Point mutations in a nanobody against human carboxypeptidase Z

Target, human carboxypeptidase Z (CPZ): NPAGECHRPPAADSATCVDLQLRTCSDAAYNHTTFPNLLQHRSWEVVEASSEYILLSVLHQLLEGQCNPDLRLLGCAVLAPRCEGGWVRRPCRHICEGLREVCQPAFDAIDMAWPYFLDCHRYFTREDEGCYDP

Starting nanobody, numbered sequentially along the chain: QVQLQESGGGLVQPGGSLRLSCAASGFTFDSYGMSWVRQAPGEGREWVSSINPSGGKTFYADSVKGRFTIARDNVKNTLYLLMDSLKSDDTAVYYCAKPYSGVEYSYLDYWGQGTQVTVSS

A model of the two together, with the target as the first chain:
Amino acid sequence: NPAGECHRPPAADSATCVDLQLRTCSDAAYNHTTFPNLLQHRSWEVVEASSEYILLSVLHQLLEGQCNPDLRLLGCAVLAPRCEGGWVRRPCRHICEGLREVCQPAFDAIDMAWPYFLDCHRYFTREDEGCYDP
Amino acid sequence: QVQLQESGGGLVQPGGSLRLSCAASGFTFDSYGMSWVRQAPGEGREWVSSINPSGGKTFYADSVKGRFTIARDNVKNTLYLLMDSLKSDDTAVYYCAKPYSGVEYSYLDYWGQGTQVTVSS
């Protein structure tokens, strides 16, 4: 692709970046995201009505100060993924795995298992593949 | 098939009380925790309260603690939300939801059609 005519972002992660407008993610370290998100939601209205968003909200409240804000921000990395310069950045797998391990006692205390949409091997990539710390 | 049907909403004055019910069918009700979720006009959905399968553990959002009580009747397969000291901020459509905790993962499988609560003078 000619570099001087039209800068084409890398094909695997090219995206149109939009303002991050999900209130629960307002403290994320980035300000831009994209649609569709990693769960294939296509608008903020769809995100806020989704089972994934509501489950995250339930778990956030049940855990109170335990595992938060780290769990909430991990959820943000899936629901409102970082978009930078026309590229979608995927969150790091080892951060997901580490948090799941550290949080296990808190989840046990509320009799809930890890949320299904934060499967560390599905939406999270390895560090050598260019992931970021959410 | 799983069905959840909310009822008991209505128009009430500030300071008033309502009891919401959620009739559940199509699954083994006493094997699952249940939740109430609400959606005010122009807002996203907000978690309100949850109860574990036996009813022995209850959880509440800060905005409703001390005013709302979640309960369940596992014989009648019915979830309740007793709402006291209602405020205009409580105006919303209220849904019951079936969070599900399997061995490895938790899910949110279903919610009903909702019941409208309107708090106005």

All structures and binding effects here are computed predictions, and experiments might show something different.

Variant 1. The CDR3 mutation Y105M is predicted to diminish binding, so the starting nanobody remains the working design. Its Tyr105 lies against target residues Trp114, Tyr116 and Asp119 and forms a hydrogen bond to Asp119. With methionine, the nanobody cannot be placed reliably on the target. The mutation removes both an aromatic ring and a hydroxyl group, and this variant alone cannot show which loss matters.

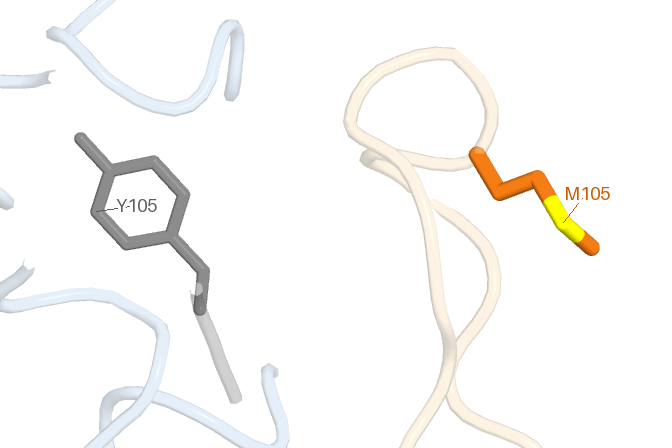
Y105M is shown with the old binder laid onto the new pose; in all close-ups the old side chain is gray, the new one orange and any target residues blue. Throughout, dashed lines are the polar contacts of just the one model drawn; the text goes by what most predictions agree on, which may be fewer bonds.

Variant 2. With F59M in CDR2, predicted binding is about the same, and the mutation is not kept. Phe59 touches target Leu62, whereas Met59 meets target His60 and Gln61 in a shifted pose. Nanobody Trp47 trades target Val58 and Gln61 for Tyr53, and nanobody Tyr32 reaches target Met112. Framework Arg45 leaves target Ile54 but gains a backbone hydrogen bond with target Ala49. These gains and losses may roughly cancel.

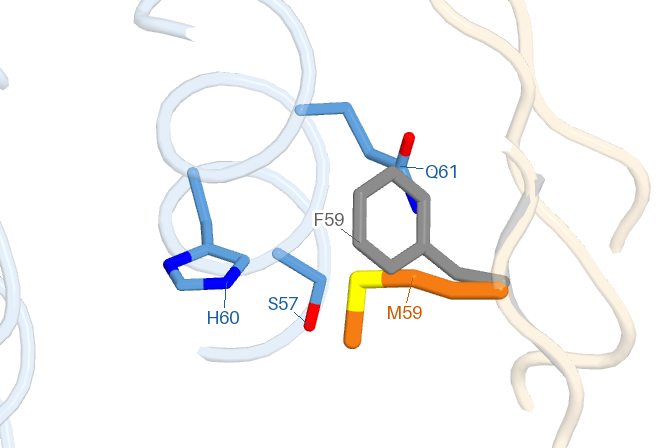
F59M is shown with target Ser57, His60 and Gln61, the old binder overlaid on the new pose.

Variant 3. Y107Q, in CDR3, is predicted to be harmful and is set aside. Tyr107 rests against target Tyr116, while the glutamine variant has no dependable modelled position. A polar amide is probably a poor substitute for the broad surface that one aromatic ring offers another.

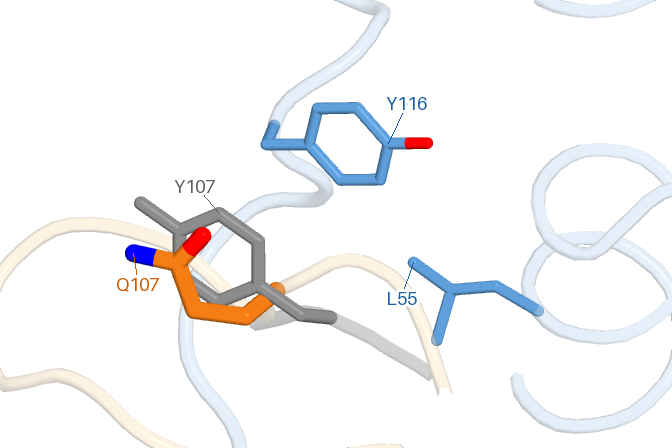
Y107Q is shown with target Leu55 and Tyr116.

Variant 4. The nanobody carrying Y105F is predicted to bind more tightly and becomes the working design. The pose shifts, and residue 105 leaves target Trp114, Tyr116 and Asp119 for the nonpolar side chains of Val58, Leu62 and Met112. Nanobody Asp62 gains a backbone hydrogen bond to target Gln61, and Tyr107 now touches target Ser51. In exchange, CDR3 residues Ser101 and Glu104 give up their contacts with target Met112, Ala113 and Arg100. The earlier hydrogen bond to Asp119 thus appears dispensable, and a ring without a hydroxyl plausibly suits the hydrophobic patch better.

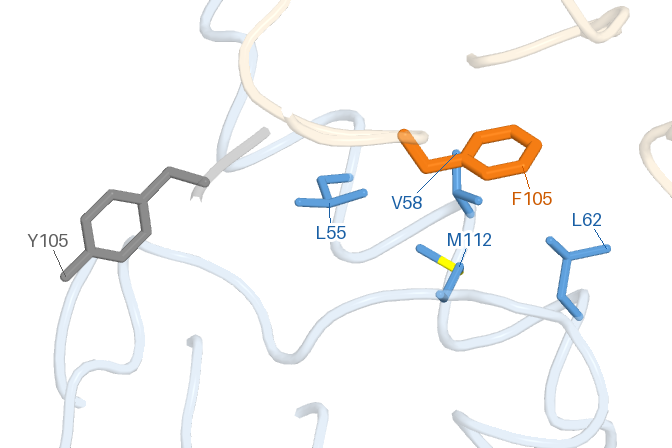
Y105F is shown with target Leu55, Val58, Leu62 and Met112, the old binder overlaid on the new pose.

Variant 5. After L108E in CDR3, predicted binding is far weaker, and leucine stays. Leu108 hydrogen-bonds through its backbone to target Ser51, but no trustworthy pose emerges with glutamate. Since glutamate has the same backbone, the side chain is the likely cause, perhaps because a charge is costly to shield from water so close to the target.

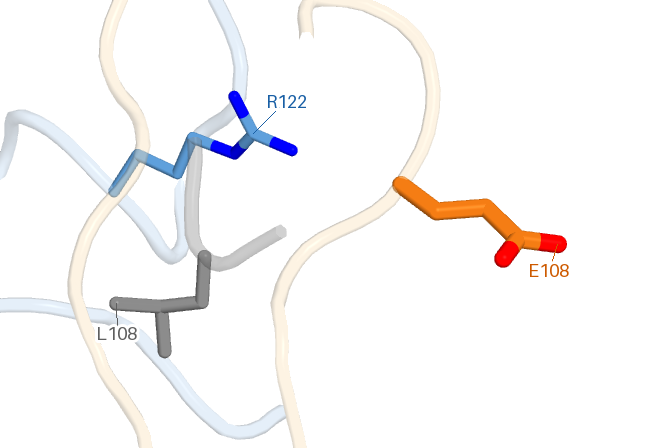
L108E is shown with target Arg122, the old binder overlaid on the new pose.

Variant 6. F59Q is predicted to diminish binding sharply and is not carried forward. Phe59 sits against target Leu62 in the working design, whereas the placement of the glutamine variant is uncertain. Glutamine is close in size to the methionine tolerated earlier, which points to polarity as the problem: a leucine side chain offers an amide no hydrogen-bonding partner.

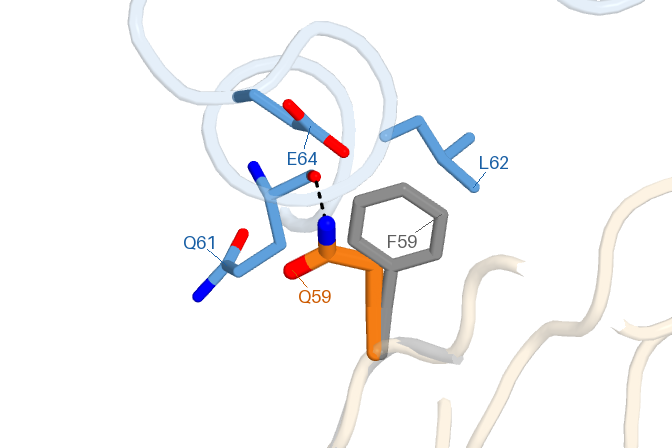
F59Q is shown with target Gln61, Leu62 and Glu64, the old binder overlaid on the new pose.

Variant 7. At the same position, F59L is predicted to be harmless but brings no clear gain, so the working design is unchanged. Leu59 keeps the contact with target Leu62 and adds Gln61. In the framework, Glu46 gains a salt bridge with target Arg23, and Gly44 replaces Arg45 in hydrogen bonding to target Glu48. Nanobody Trp47 takes over from Arg45 against target Ile54 and loses target Leu62. A nonpolar side chain without a ring seems sufficient at position 59.

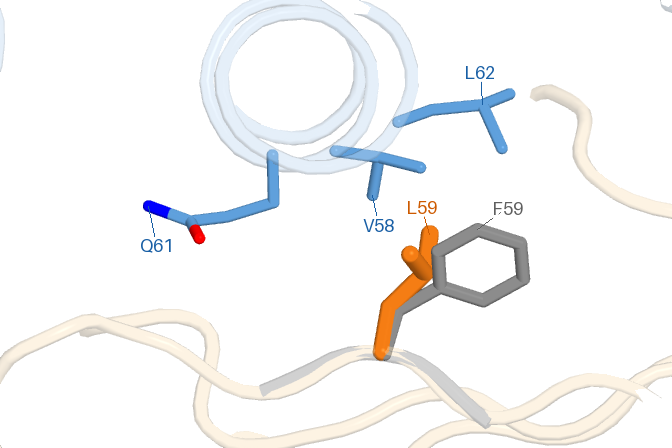
F59L is shown with target Val58, Gln61 and Leu62, the old binder overlaid on the new pose.

Variant 8. F59Y is predicted to boost binding, and it joins Y105F in the working design. Tyr59 preserves the contact with target Leu62 and also reaches target Ile110. Unlike glutamine, tyrosine adds a polar group while retaining a large nonpolar face. No new hydrogen bond appears, so the benefit may come from its slightly longer reach.

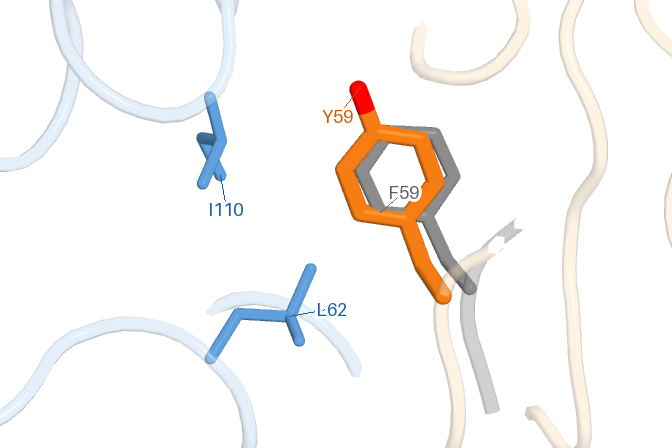
F59Y is shown with target Leu62 and Ile110.

Variant 9. With F105L, the nanobody is predicted to bind much more weakly, and Phe105 is retained. The phenyl ring spans target Val58, Leu62 and Met112, while leucine yields no reliable arrangement of the complex. Hydrophobicity alone appears insufficient here, possibly because a shorter, branched side chain cannot cover all three residues.

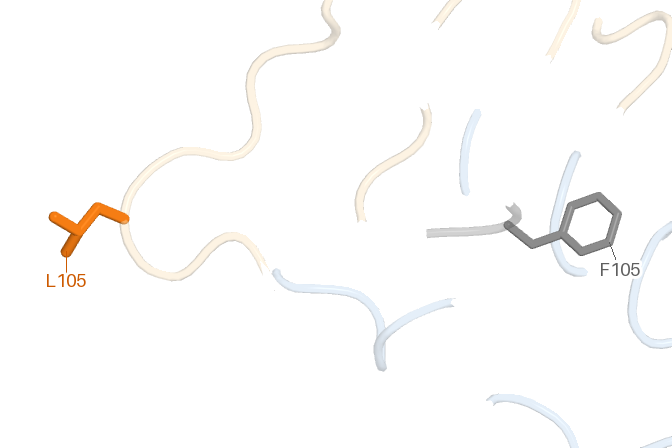
F105L is shown with the old binder overlaid on the new pose.

Variant 10. L108N is predicted to be very harmful and is dropped. The modelled complex becomes too uncertain to tell whether the backbone hydrogen bond from residue 108 to target Ser51 survives. Asparagine is uncharged and similar in size to leucine, so this result and that of L108E together suggest a need for a nonpolar side chain.

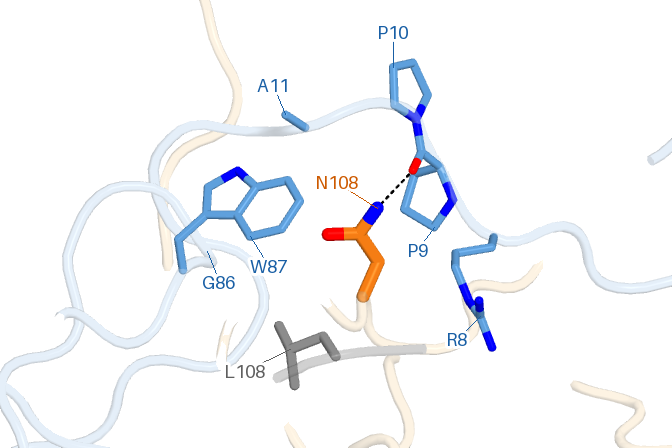
L108N is shown with target Arg8, Pro9, Pro10, Ala11, Gly86 and Trp87, the old binder overlaid on the new pose.

Variant 11. The CDR2 mutation K57M makes predicted binding much weaker, so lysine remains. Lys57 forms a salt bridge with target Asp111, and the methionine variant cannot be positioned with confidence. Methionine preserves much of the length and flexibility of lysine but has no charge, which suggests that the ion pair is what counts.

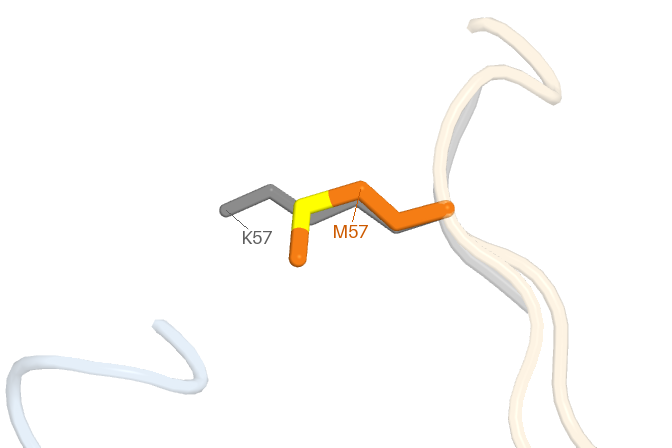
K57M is shown with the old binder overlaid on the new pose.

Variant 12. F105M is predicted to diminish binding greatly and is not adopted. The fit of Phe105 against target Val58, Leu62 and Met112 gives way to a poorly defined complex. Methionine has now fallen short of both tyrosine and phenylalanine here. Taken with the leucine result, this implies a preference for a flat, rigid ring.

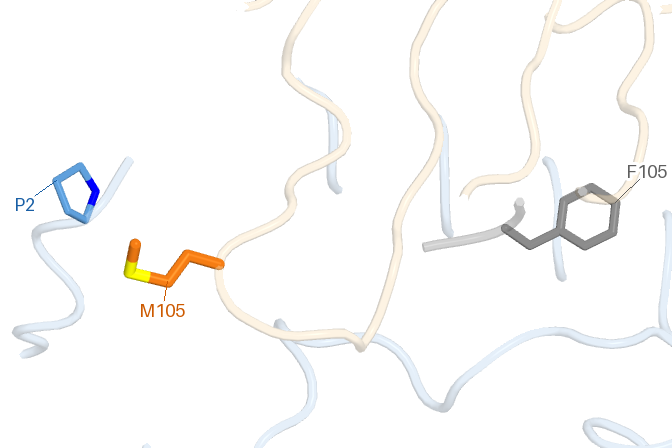
F105M is shown with target Pro2, the old binder overlaid on the new pose.

Variant 13. With L108F, predicted binding is far stronger, and the mutation enters the working design. Phe108 keeps the backbone hydrogen bond that leucine makes to target Ser51, and it also settles against Ser51, Ile54 and Leu55 on the target's helical surface. The larger ring probably covers nonpolar surface that leucine leaves open, which would also explain why glutamate and asparagine fare poorly.

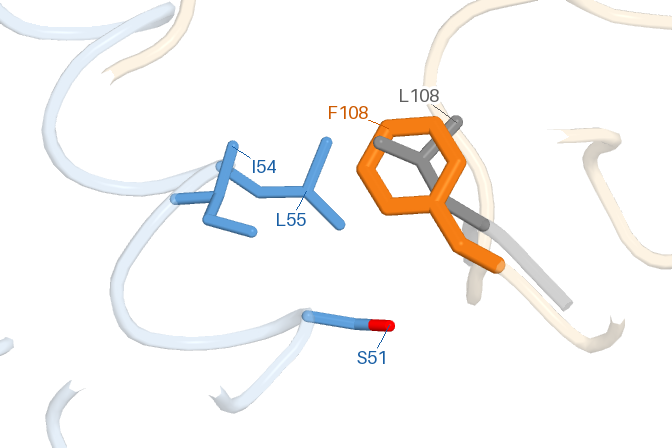
L108F is shown with target Ser51, Ile54 and Leu55.

Variant 14. The Y107M variant is predicted to bind slightly more weakly, and tyrosine is kept. Met107 touches the same target residues as Tyr107, namely Ser51 and Tyr116. Elsewhere, nanobody Tyr59 gains a hydrogen bond to the backbone of target Ile110, while framework Glu43 loses its salt bridge with target Arg23. Methionine seems to replace the ring's packing better than glutamine does, although the two are tested in different working designs. The contacts do not single out a cause for the small loss.

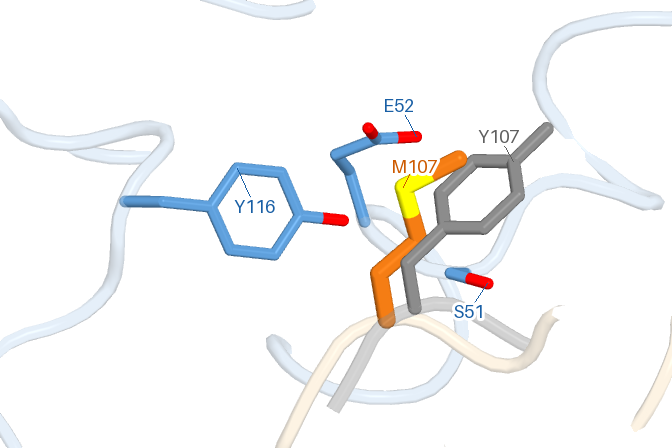
Y107M is shown with target Ser51, Glu52 and Tyr116.

The best design overall carries F59Y, Y105F and L108F, and it is predicted to bind far more tightly than the starting nanobody, through a confidently modelled interface.

Final sequence: QVQLQESGGGLVQPGGSLRLSCAASGFTFDSYGMSWVRQAPGEGREWVSSINPSGGKTYYADSVKGRFTIARDNVKNTLYLLMDSLKSDDTAVYYCAKPYSGVEFSYFDYWGQGTQVTVSS

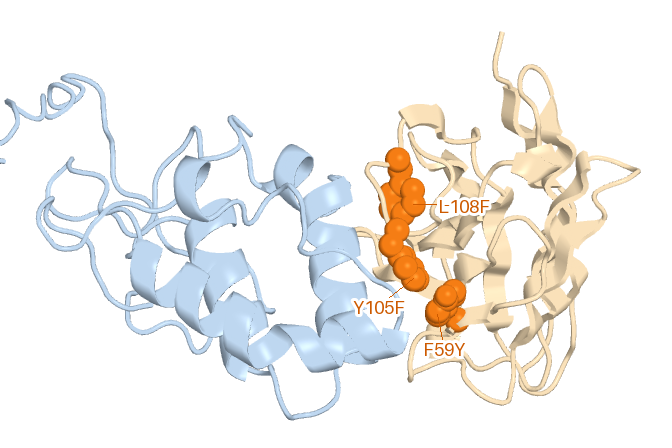
The whole final complex is shown with the target in pale blue, the nanobody in pale orange and the side chains that differ from the start as orange spheres.

The predictions favor a binder that covers the largely hydrophobic helical surface of CPZ from Ser51 to Leu62 with aromatic side chains. In CDR3, phenylalanine is preferred at position 105, against target Leu55, Val58, Leu62 and Met112, and at position 108, against target Ser51, Ile54 and Leu55. Tyrosine does best at position 107, beside target Tyr116, and at CDR2 position 59, beside target Leu62, where other nonpolar residues also serve. A positive charge at position 57 is favored as a partner for target Asp111.

The framework completes the modelled interface, although no variant tests it directly. Nanobody Val37, Arg45 and Trp111 gather around target Ile54, and Trp47 lies across target Val58, Gln61 and Leu62. Nanobody Glu43, Arg45 and Asp62 add polar links to target Arg23, Glu48 and Gln61, respectively. The predictions argue against glutamine at binder positions 59 and 107, acidic or amide side chains at 108, nonaromatic replacements at 105, and removal of the charge at 57.